# An antibody Fv at the active-site face of bacterial thioredoxin

Target, bacterial thioredoxin: MAQDITDASFQAEVIESSEPVLVDFWAPWCGPCRAVSPVLEEIASEHQLRVVKVNVDENQQTAAQYGVLSLPTMILFKDGVEAAKVIGAYPKKKLVAQLALGG

Starting Fv: VH: QVQLVQSGAEVKKPGSSVKVSCKASGYGKYIYAINWVRQAPGQGLEWIGQIITNSGTTNYNAKFQGRVTITVDKSTTTAYMELSSLRSEDTAVYFCAGDVFIGDQVILDYWGQGTTVTVSS VL: DIQMTQSPSSLSASVGDRVTITCKASQDIDELLAWYQQKPGKAPKFLIYYASILNWGVPDRFSGSGSGTDFTLTISSLQPEDFATYFCQQSREYPLTFGQGTKLEIK

Structure prediction before any mutation:
């Protein structure tokens, strides 16, 4: 289940995490964002990733810090560093490939 | 919520120009591209062109190349489409449509209400 | 330019019917196809992207399928609000092109 992350919790939950974290930047008004969310949950389960969500309406500091200009934006963090970034809602197979996650 | 609000209806004479505005409100800063699509009475949809909002890069349908100019004012989040040398065949409803995706496809997921342009002598 | 050809051009059906609308591209567009619904006097409404993925809030009676050149939109149990004109759109290459539309009318 994707956890909601805030500007206040992003450092502890994502940057300081010892495990890979897939961050889903989204908004309630964004239809494609909502459509891709269950696909991200599947990917996270299959690849043993933690998936979290950042609502950009409520968390503008984090969205600005990572230059989120289009939704959805997914960023995979490993050891607090950006390992991959996907902009747009894609079918599962394309998301896995773009996040550089092996089969 | 993203809303696209277009300027009002226009009646024009052949040979003149029209400039239609499309203002994005709400979370319009997340719109990647503004596209323009027209629909003649009783007809289907015809893509005119687009502008990538951050870079100002334009892509035009060759059918309209030389007659159309699409621009964006980032400070007001307003896009404009100007069509010159109007003919009666340009009579149509003109829509702006926002694409919030960046990727290998264009998806027109937010649409303005449409602007009726009538070209008659 | 890539031509998009829809079939049928118009269709009469009753509430509860299953309807299928097809869209054929003049060349391979992979899955880069979207579907739109348009009611008279209104702007089109985005329904489906990547040929088969429903936009959020679109009822699950709508489905899309296909790849390459042949695509279908299916409404499994037609509702009164589904009577509209439907368009497909390719985004494989510029210019973006639409099918000519399929008008779905009440029988």
């Amino acid at each position: 289940m994707a956890q909601d992350i805030t500007d206040a919790s992003f450092q502890a939950e994502v940057i300081e995490s010892s495990e890979p974290v897939l961050v889903d930047f989204w908004a309630p008004w964004c239809g494609p964002c909502r459509a891709v969310s269950p696909v991200l949950e599947e990917i996270a389960s299959e690849h043993q990733l933690r998936v979290v969500k950042v609502n950009v309406d409520e968390n503008q500091q984090t969205a600005a810090q990572y230059g989120v200009l289009s939704l959805p934006t997914m960023i995979l963090f490993k050891d607090g560093v950006e390992a991959a970034k996907v902009i747009g809602a894609y079918p599962k197979k394309k998301l896995v490939a773009q996040l550089a996650l092996g089969g | 919520q993203v809303q696209l609000v277009q300027s009002g209806a226009e009646v024009k004479k052949p040979g003149s120009s029209v400039k239609v505005s499309c203002k994005a409100s709400g979370y319009g800063k997340y719109i990647y591209a503004i596209n323009w699509v027209r629909q003649a009475p009783g007809q289907g949809l015809e893509w005119i062109g687009q502008i990538i909002t951050n870079s100002g890069t334009t892509n035009y349908n060759a059918k309209f190349q030389g007659r159309v100019t699409i621009t964006v004012d980032k400070s007001t989040t307003t896009a404009y489409m100007e069509l010159s040398s109007l003919r009666s065949e340009d009579t149509a409803v003109y829509f702006c449509a926002g694409d919030v995706f960046i990727g290998d496809q264009v998806i027109l997921d937010y649409w303005g209400q449409g602007t009726t342009v009538t070209v008659s002598s | 330019d890539i031509q998009m050809t829809q079939s049928p051009s118009s269709l009469s059906a009753s509430v509860g019917d299953r309807v299928t609308i097809t869209c054929k591209a003049s060349q391979d567009i992979d899955e880069l196809l979207a579907w739109y619904q348009q009611k008279p006097g209104k702007a089109p409404k985005f329904l489906i992207y990547y040929a088969s993925i429903l936009n959020w809030g679109v009822p699950d009676r709508f489905s899309g399928s296909g790849s390459g050149t042949d695509f279908t939109l299916t409404i499994s149990s037609l509702q009164p609000e589904d009577f509209a004109t439907y368009f497909c759109q390719q985004s494989r290459e510029y210019p973006l092109t639409f099918g000519q539309g399929t008008k779905l009318e009440i029988k």

## The site

The site centred on thioredoxin's Trp29-Cys30-Gly31-Pro32 stretch and the helix that continues through Arg34 and Ala35. Beside it lay loops carrying Val56 and Asp57, Val68 to Pro72, and Gly88 to Pro91, with Lys94 in a helix beyond. Binder residues are marked HC (heavy chain) or LC (light chain) and numbered sequentially along each chain; unmarked residues belong to the target.

All structures and outcomes here were predicted by computer, and none was measured. Each mutant was made from, and compared with, the best design so far, called the template.

## Around Pro32

LC p.Asn55Pro, in CDR-L2, ranked lower than the starting design. The asparagine had only grazed Gly31 and Pro32, yet the mutant could not be placed confidently on the target. Proline restricts the backbone and may have disturbed the loop that presents LC Trp56.

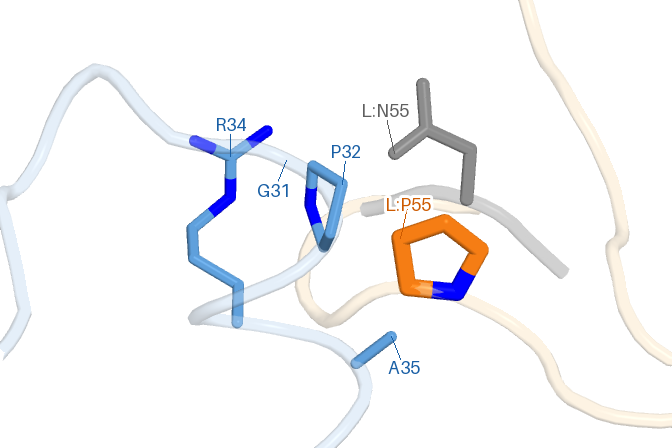
LC p.Asn55Pro beside Gly31, Pro32, Arg34 and Ala35, with the old side chain gray, the new one orange and target residues blue. In every panel, a dashed line is a polar contact in that particular model; a bond that most other predictions lack is treated as absent in the text.

With HC p.Phe101Thr, in CDR-H3, the modelled interface improved, and this mutant became the template. Phenylalanine had lain against Pro32, Gly88 and Ala89, whereas threonine kept only Pro32. Elsewhere, HC Tyr30 reached Val68 and HC Ile102 left Ser70. The ring may have been too bulky for this spot, despite touching more of it.

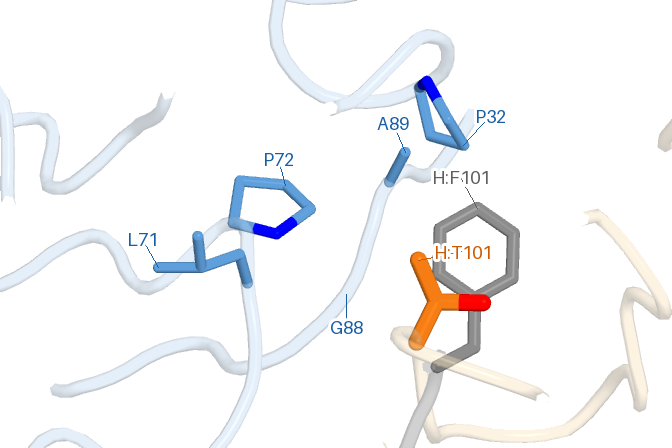
HC p.Phe101Thr among Pro32, Leu71, Pro72, Gly88 and Ala89.

HC p.Thr101Ser was predicted to be harmless but no better, so threonine stayed. Serine exchanged the Pro32 packing for a hydrogen bond to the Ala89 backbone, while HC Val100 met Trp29 and HC Asp104 gained a backbone hydrogen bond with Tyr90. Either small hydroxyl side chain seemed to fit.

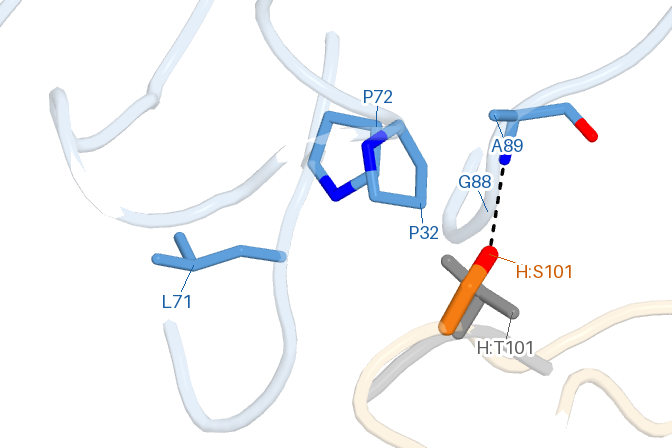
HC p.Thr101Ser among Pro32, Leu71, Pro72, Gly88 and Ala89.

## Leu69 and Ala89

HC p.Asn54Ser, in CDR-H2, left the ranking about level and was not kept. Asparagine had brushed Leu69, and serine made no lasting contact, suggesting that little depended on this peripheral position.

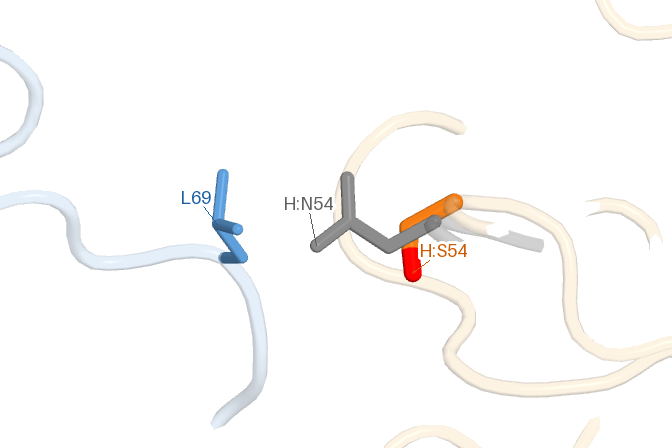
HC p.Asn54Ser near Leu69.

The modelled interface deteriorated with the framework mutation LC p.Tyr49Gln. Tyrosine had rested on Ala89, and with glutamine no reliable binding arrangement emerged. A flexible polar amide was probably a poor substitute for a flat ring on this nonpolar patch.

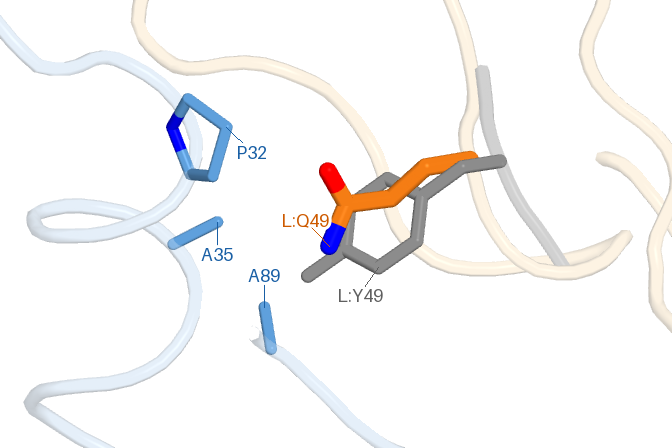
LC p.Tyr49Gln facing Pro32, Ala35 and Ala89.

LC p.Tyr49Phe ranked higher and was carried forward. Phenylalanine retained Ala89 and added Pro32 and Ala35. In CDR-H3, HC Ile102 regained Ser70 and HC Gln105 formed a hydrogen bond to the Ala89 backbone. Without a hydroxyl to accommodate, the ring could presumably settle closer to these small hydrophobic side chains.

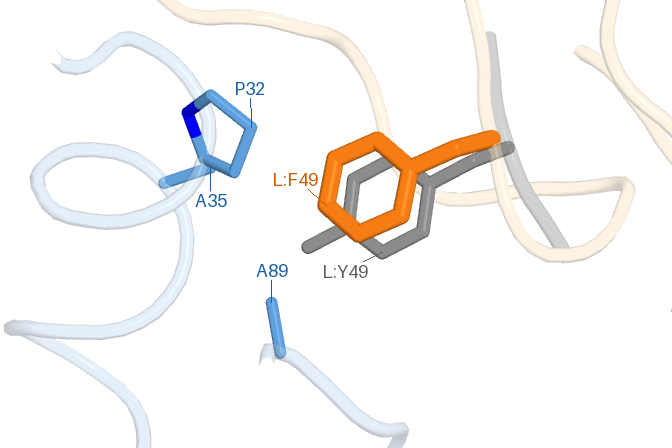
LC p.Tyr49Phe facing Pro32, Ala35 and Ala89.

## From Trp29 to Ala35

LC p.Trp56Asp, in CDR-L2, was predicted to be harmful. Like tryptophan, aspartate packed against Gly31 and Arg34, and it added a salt bridge to the arginine. An exposed ion pair competes with water, however, and this one apparently could not replace a broad indole, which can cover glycine and stack against arginine.

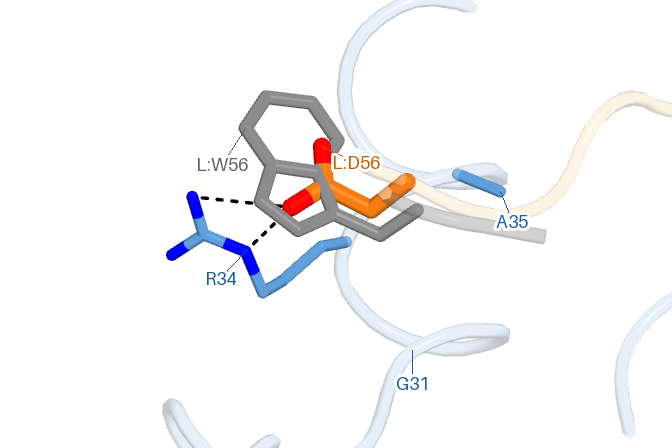
LC p.Trp56Asp beside Gly31, Arg34 and Ala35.

HC p.Tyr30Asn, in CDR-H1, ranked below the template. Tyrosine had spanned Trp29, Val56, Val68, Leu69 and Leu71. Asparagine kept only Trp29 of these and formed a hydrogen bond to Asp57. Although HC Tyr32 reached Ser70 and LC Ile53 reached Tyr90, the uncovering of this hydrophobic cluster probably mattered more.

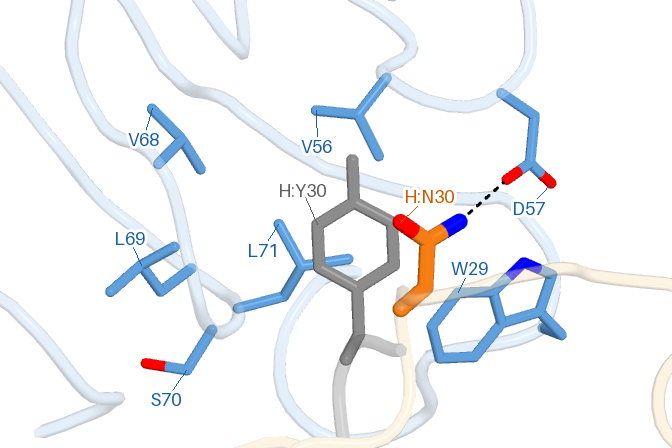
HC p.Tyr30Asn among Trp29, Val56, Asp57, Val68, Leu69, Ser70 and Leu71.

With HC p.Asp109Phe, the modelled interface deteriorated sharply. This CDR-H3 aspartate had scarcely touched Pro32, so its contacts did not explain why the mutant lacked a dependable placement. It may have supported the base of the loop, or left no room for a ring.

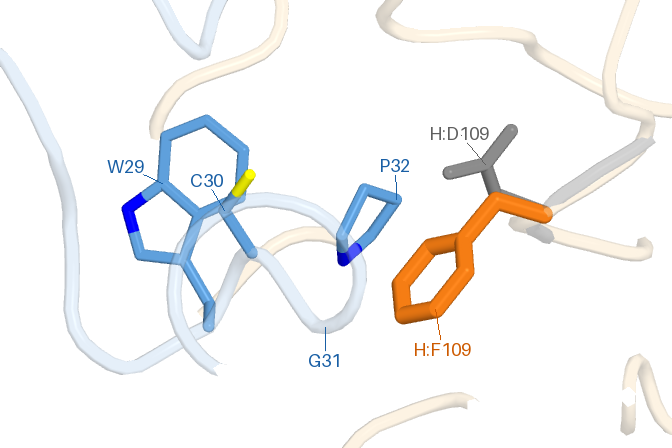
HC p.Asp109Phe near Trp29, Cys30, Gly31 and Pro32.

LC p.Phe49Glu ranked far lower. The ring had covered Pro32, Ala35 and Ala89, and the glutamate mutant yielded no trustworthy complex. Burying a carboxylate against residues that cannot offset its charge is costly, which would explain an outcome more severe than that of glutamine earlier.

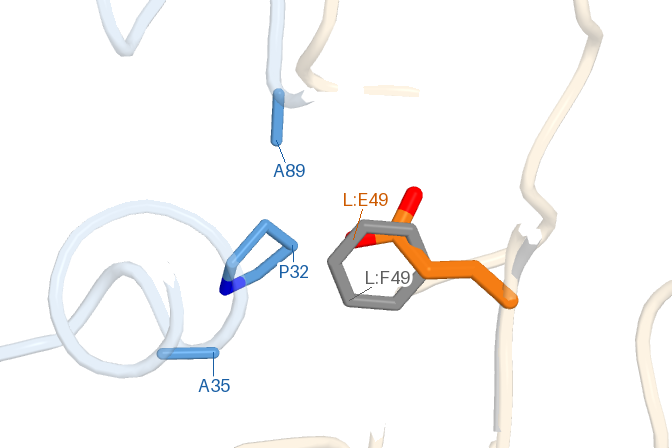
LC p.Phe49Glu, laid onto the template's pose, with Pro32, Ala35 and Ala89.

## Lys94, Arg34 and Ser70

HC p.Asp104Tyr, in CDR-H3, was predicted to be harmful. Aspartate had formed a salt bridge with Lys94. Tyrosine instead packed against Tyr90 and Lys94 and made a hydrogen bond to Gln98, while HC Tyr30 lost Val68. A small acidic residue seemed better suited to this lysine-bearing edge than a larger neutral one.

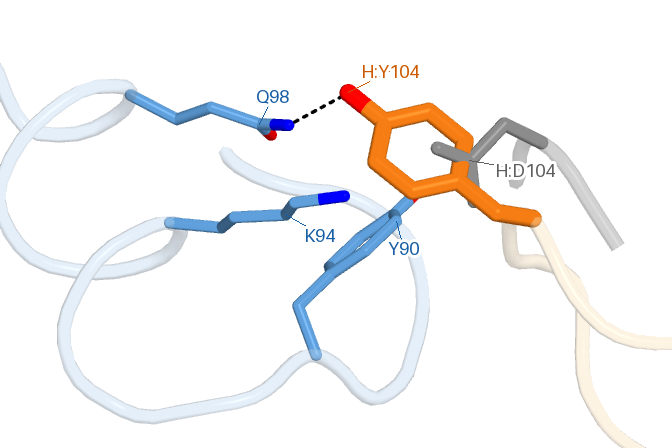
HC p.Asp104Tyr beside Tyr90, Lys94 and Gln98.

LC p.Trp56Glu ranked lower than the template. Glutamate preserved the contacts with Gly31 and Arg34 and formed a salt bridge with the latter, but HC Tyr30 lost Val68 and HC Gln105 lost its hydrogen bond to Ala89. Since neither acid matched tryptophan, aromatic surface probably counted for more here than charge pairing.

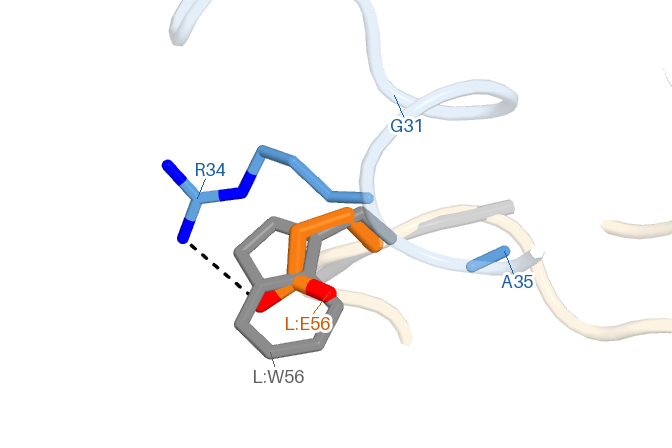
LC p.Trp56Glu beside Gly31, Arg34 and Ala35.

With HC p.Ile102Gly, in CDR-H3, the modelled interface improved greatly, giving a new template. Isoleucine had pressed against Ser70 and Ile87, which glycine only skimmed. Elsewhere, HC Lys29 gained a hydrogen bond to Gln60, HC Tyr32 packed against Ser70, and HC Asn54 against Leu69. HC Tyr30 gave up Leu69, HC Gln105 its bond to Ala89, and LC Asn55 its contact with Gly31. The redistribution suggested that less bulk, or a freer backbone, let the other HC loops seat better.

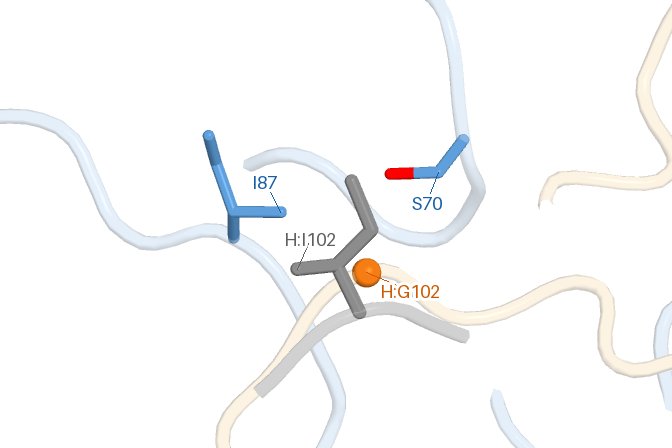
HC p.Ile102Gly beside Ser70 and Ile87.

## Leu69, Ala35 and Trp29

HC p.Asn54Tyr made no appreciable difference to the ranking and was set aside. Tyrosine lay against Leu69 as asparagine now did, and HC Asp109 lost contact with Pro32. As with serine, side-chain size seemed unimportant at this position.

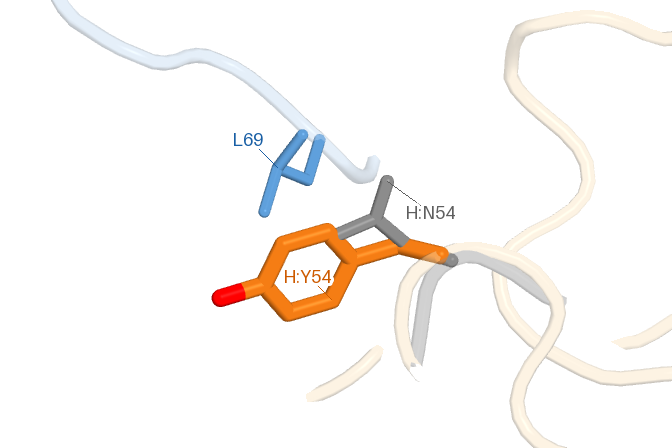
HC p.Asn54Tyr near Leu69.

The reversion LC p.Phe49Tyr ranked lower. Tyrosine held Pro32 and Ala89 but lost Ala35. Phenylalanine had thus been preferred in two different backgrounds, supporting the inference that the hydroxyl hindered close packing.

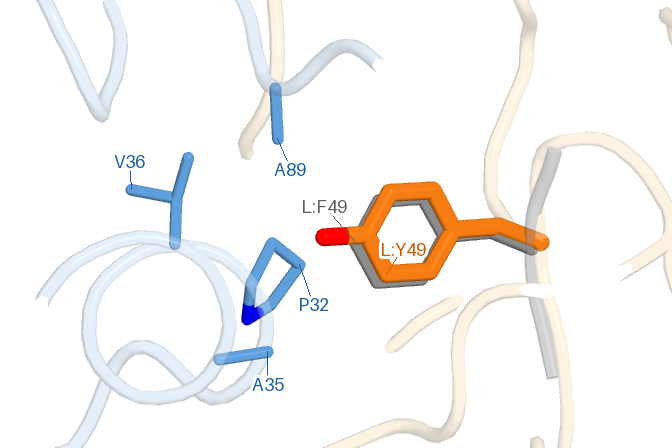
LC p.Phe49Tyr facing Pro32, Ala35, Val36 and Ala89.

HC p.Tyr110His, in CDR-H3, was predicted to be neutral, and tyrosine was retained. Histidine still packed against Trp29 but lacked tyrosine's hydrogen bond to its backbone. HC Asn54 also lost Leu69, and HC Asp109 lost Pro32. That hydrogen bond appeared dispensable while a ring remained against the tryptophan.

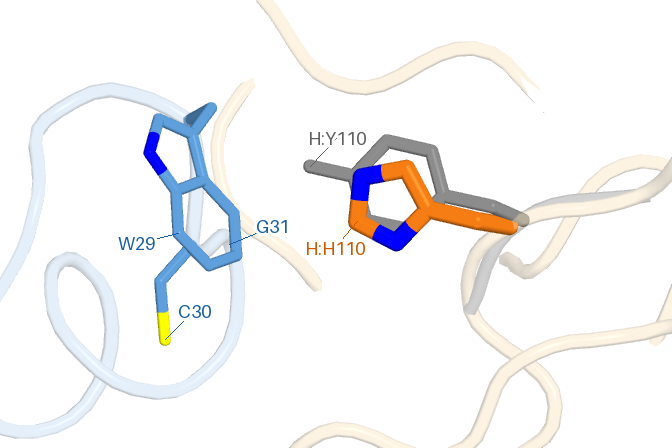
HC p.Tyr110His beside Trp29, Cys30 and Gly31.

## The assembled complex

The best design combined HC p.Phe101Thr/p.Ile102Gly with LC p.Tyr49Phe. It ranked far higher than the starting Fv, and its interface was predicted with confidence.

Final Fv: VH: QVQLVQSGAEVKKPGSSVKVSCKASGYGKYIYAINWVRQAPGQGLEWIGQIITNSGTTNYNAKFQGRVTITVDKSTTTAYMELSSLRSEDTAVYFCAGDVTGGDQVILDYWGQGTTVTVSS VL: DIQMTQSPSSLSASVGDRVTITCKASQDIDELLAWYQQKPGKAPKFLIFYASILNWGVPDRFSGSGSGTDFTLTISSLQPEDFATYFCQQSREYPLTFGQGTKLEIK

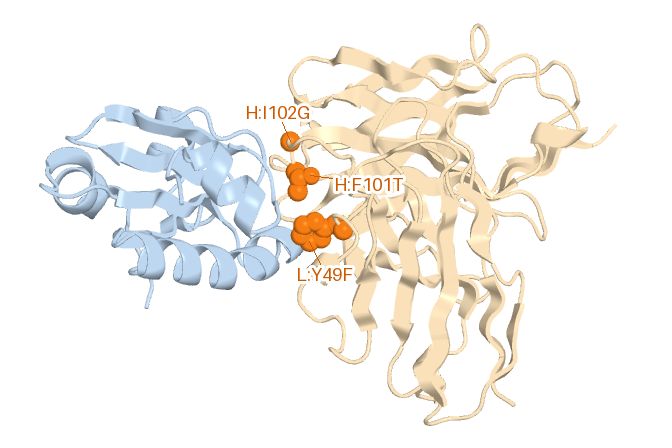
The final complex, with thioredoxin pale blue, the Fv pale orange and side chains that differ from the start as orange spheres.

## What thioredoxin asks of a binder

The predictions favored aromatic cover on the target's nonpolar patches: HC Tyr30 over Trp29, Val56 and Leu71; LC Phe49 over Pro32, Ala35 and Ala89; and LC Trp56 over Gly31 and Arg34. At HC 110, either tyrosine or histidine served against Trp29. HC Val2, HC Tyr27 and HC Val100 also surrounded that tryptophan, and LC Tyr50 and LC Ile53 met Pro91, although these positions were never varied.

In the middle of CDR-H3, the models preferred small residues: threonine or serine at HC 101 and glycine at HC 102. Aspartate was favored over the aromatic residues tried at HC 104 and HC 109, although the final HC Asp104 engaged Tyr90 rather than Lys94. HC 54 tolerated both smaller and larger side chains.

The predictions argued against polar or charged groups at LC 49, even tyrosine's hydroxyl, and against proline at LC 55. They also disfavored trading the ring at HC 30 for a hydrogen bond, or the one at LC 56 for a salt bridge. On this surface, well-placed rings and an uncrowded CDR-H3 appeared to matter more than additional contacts.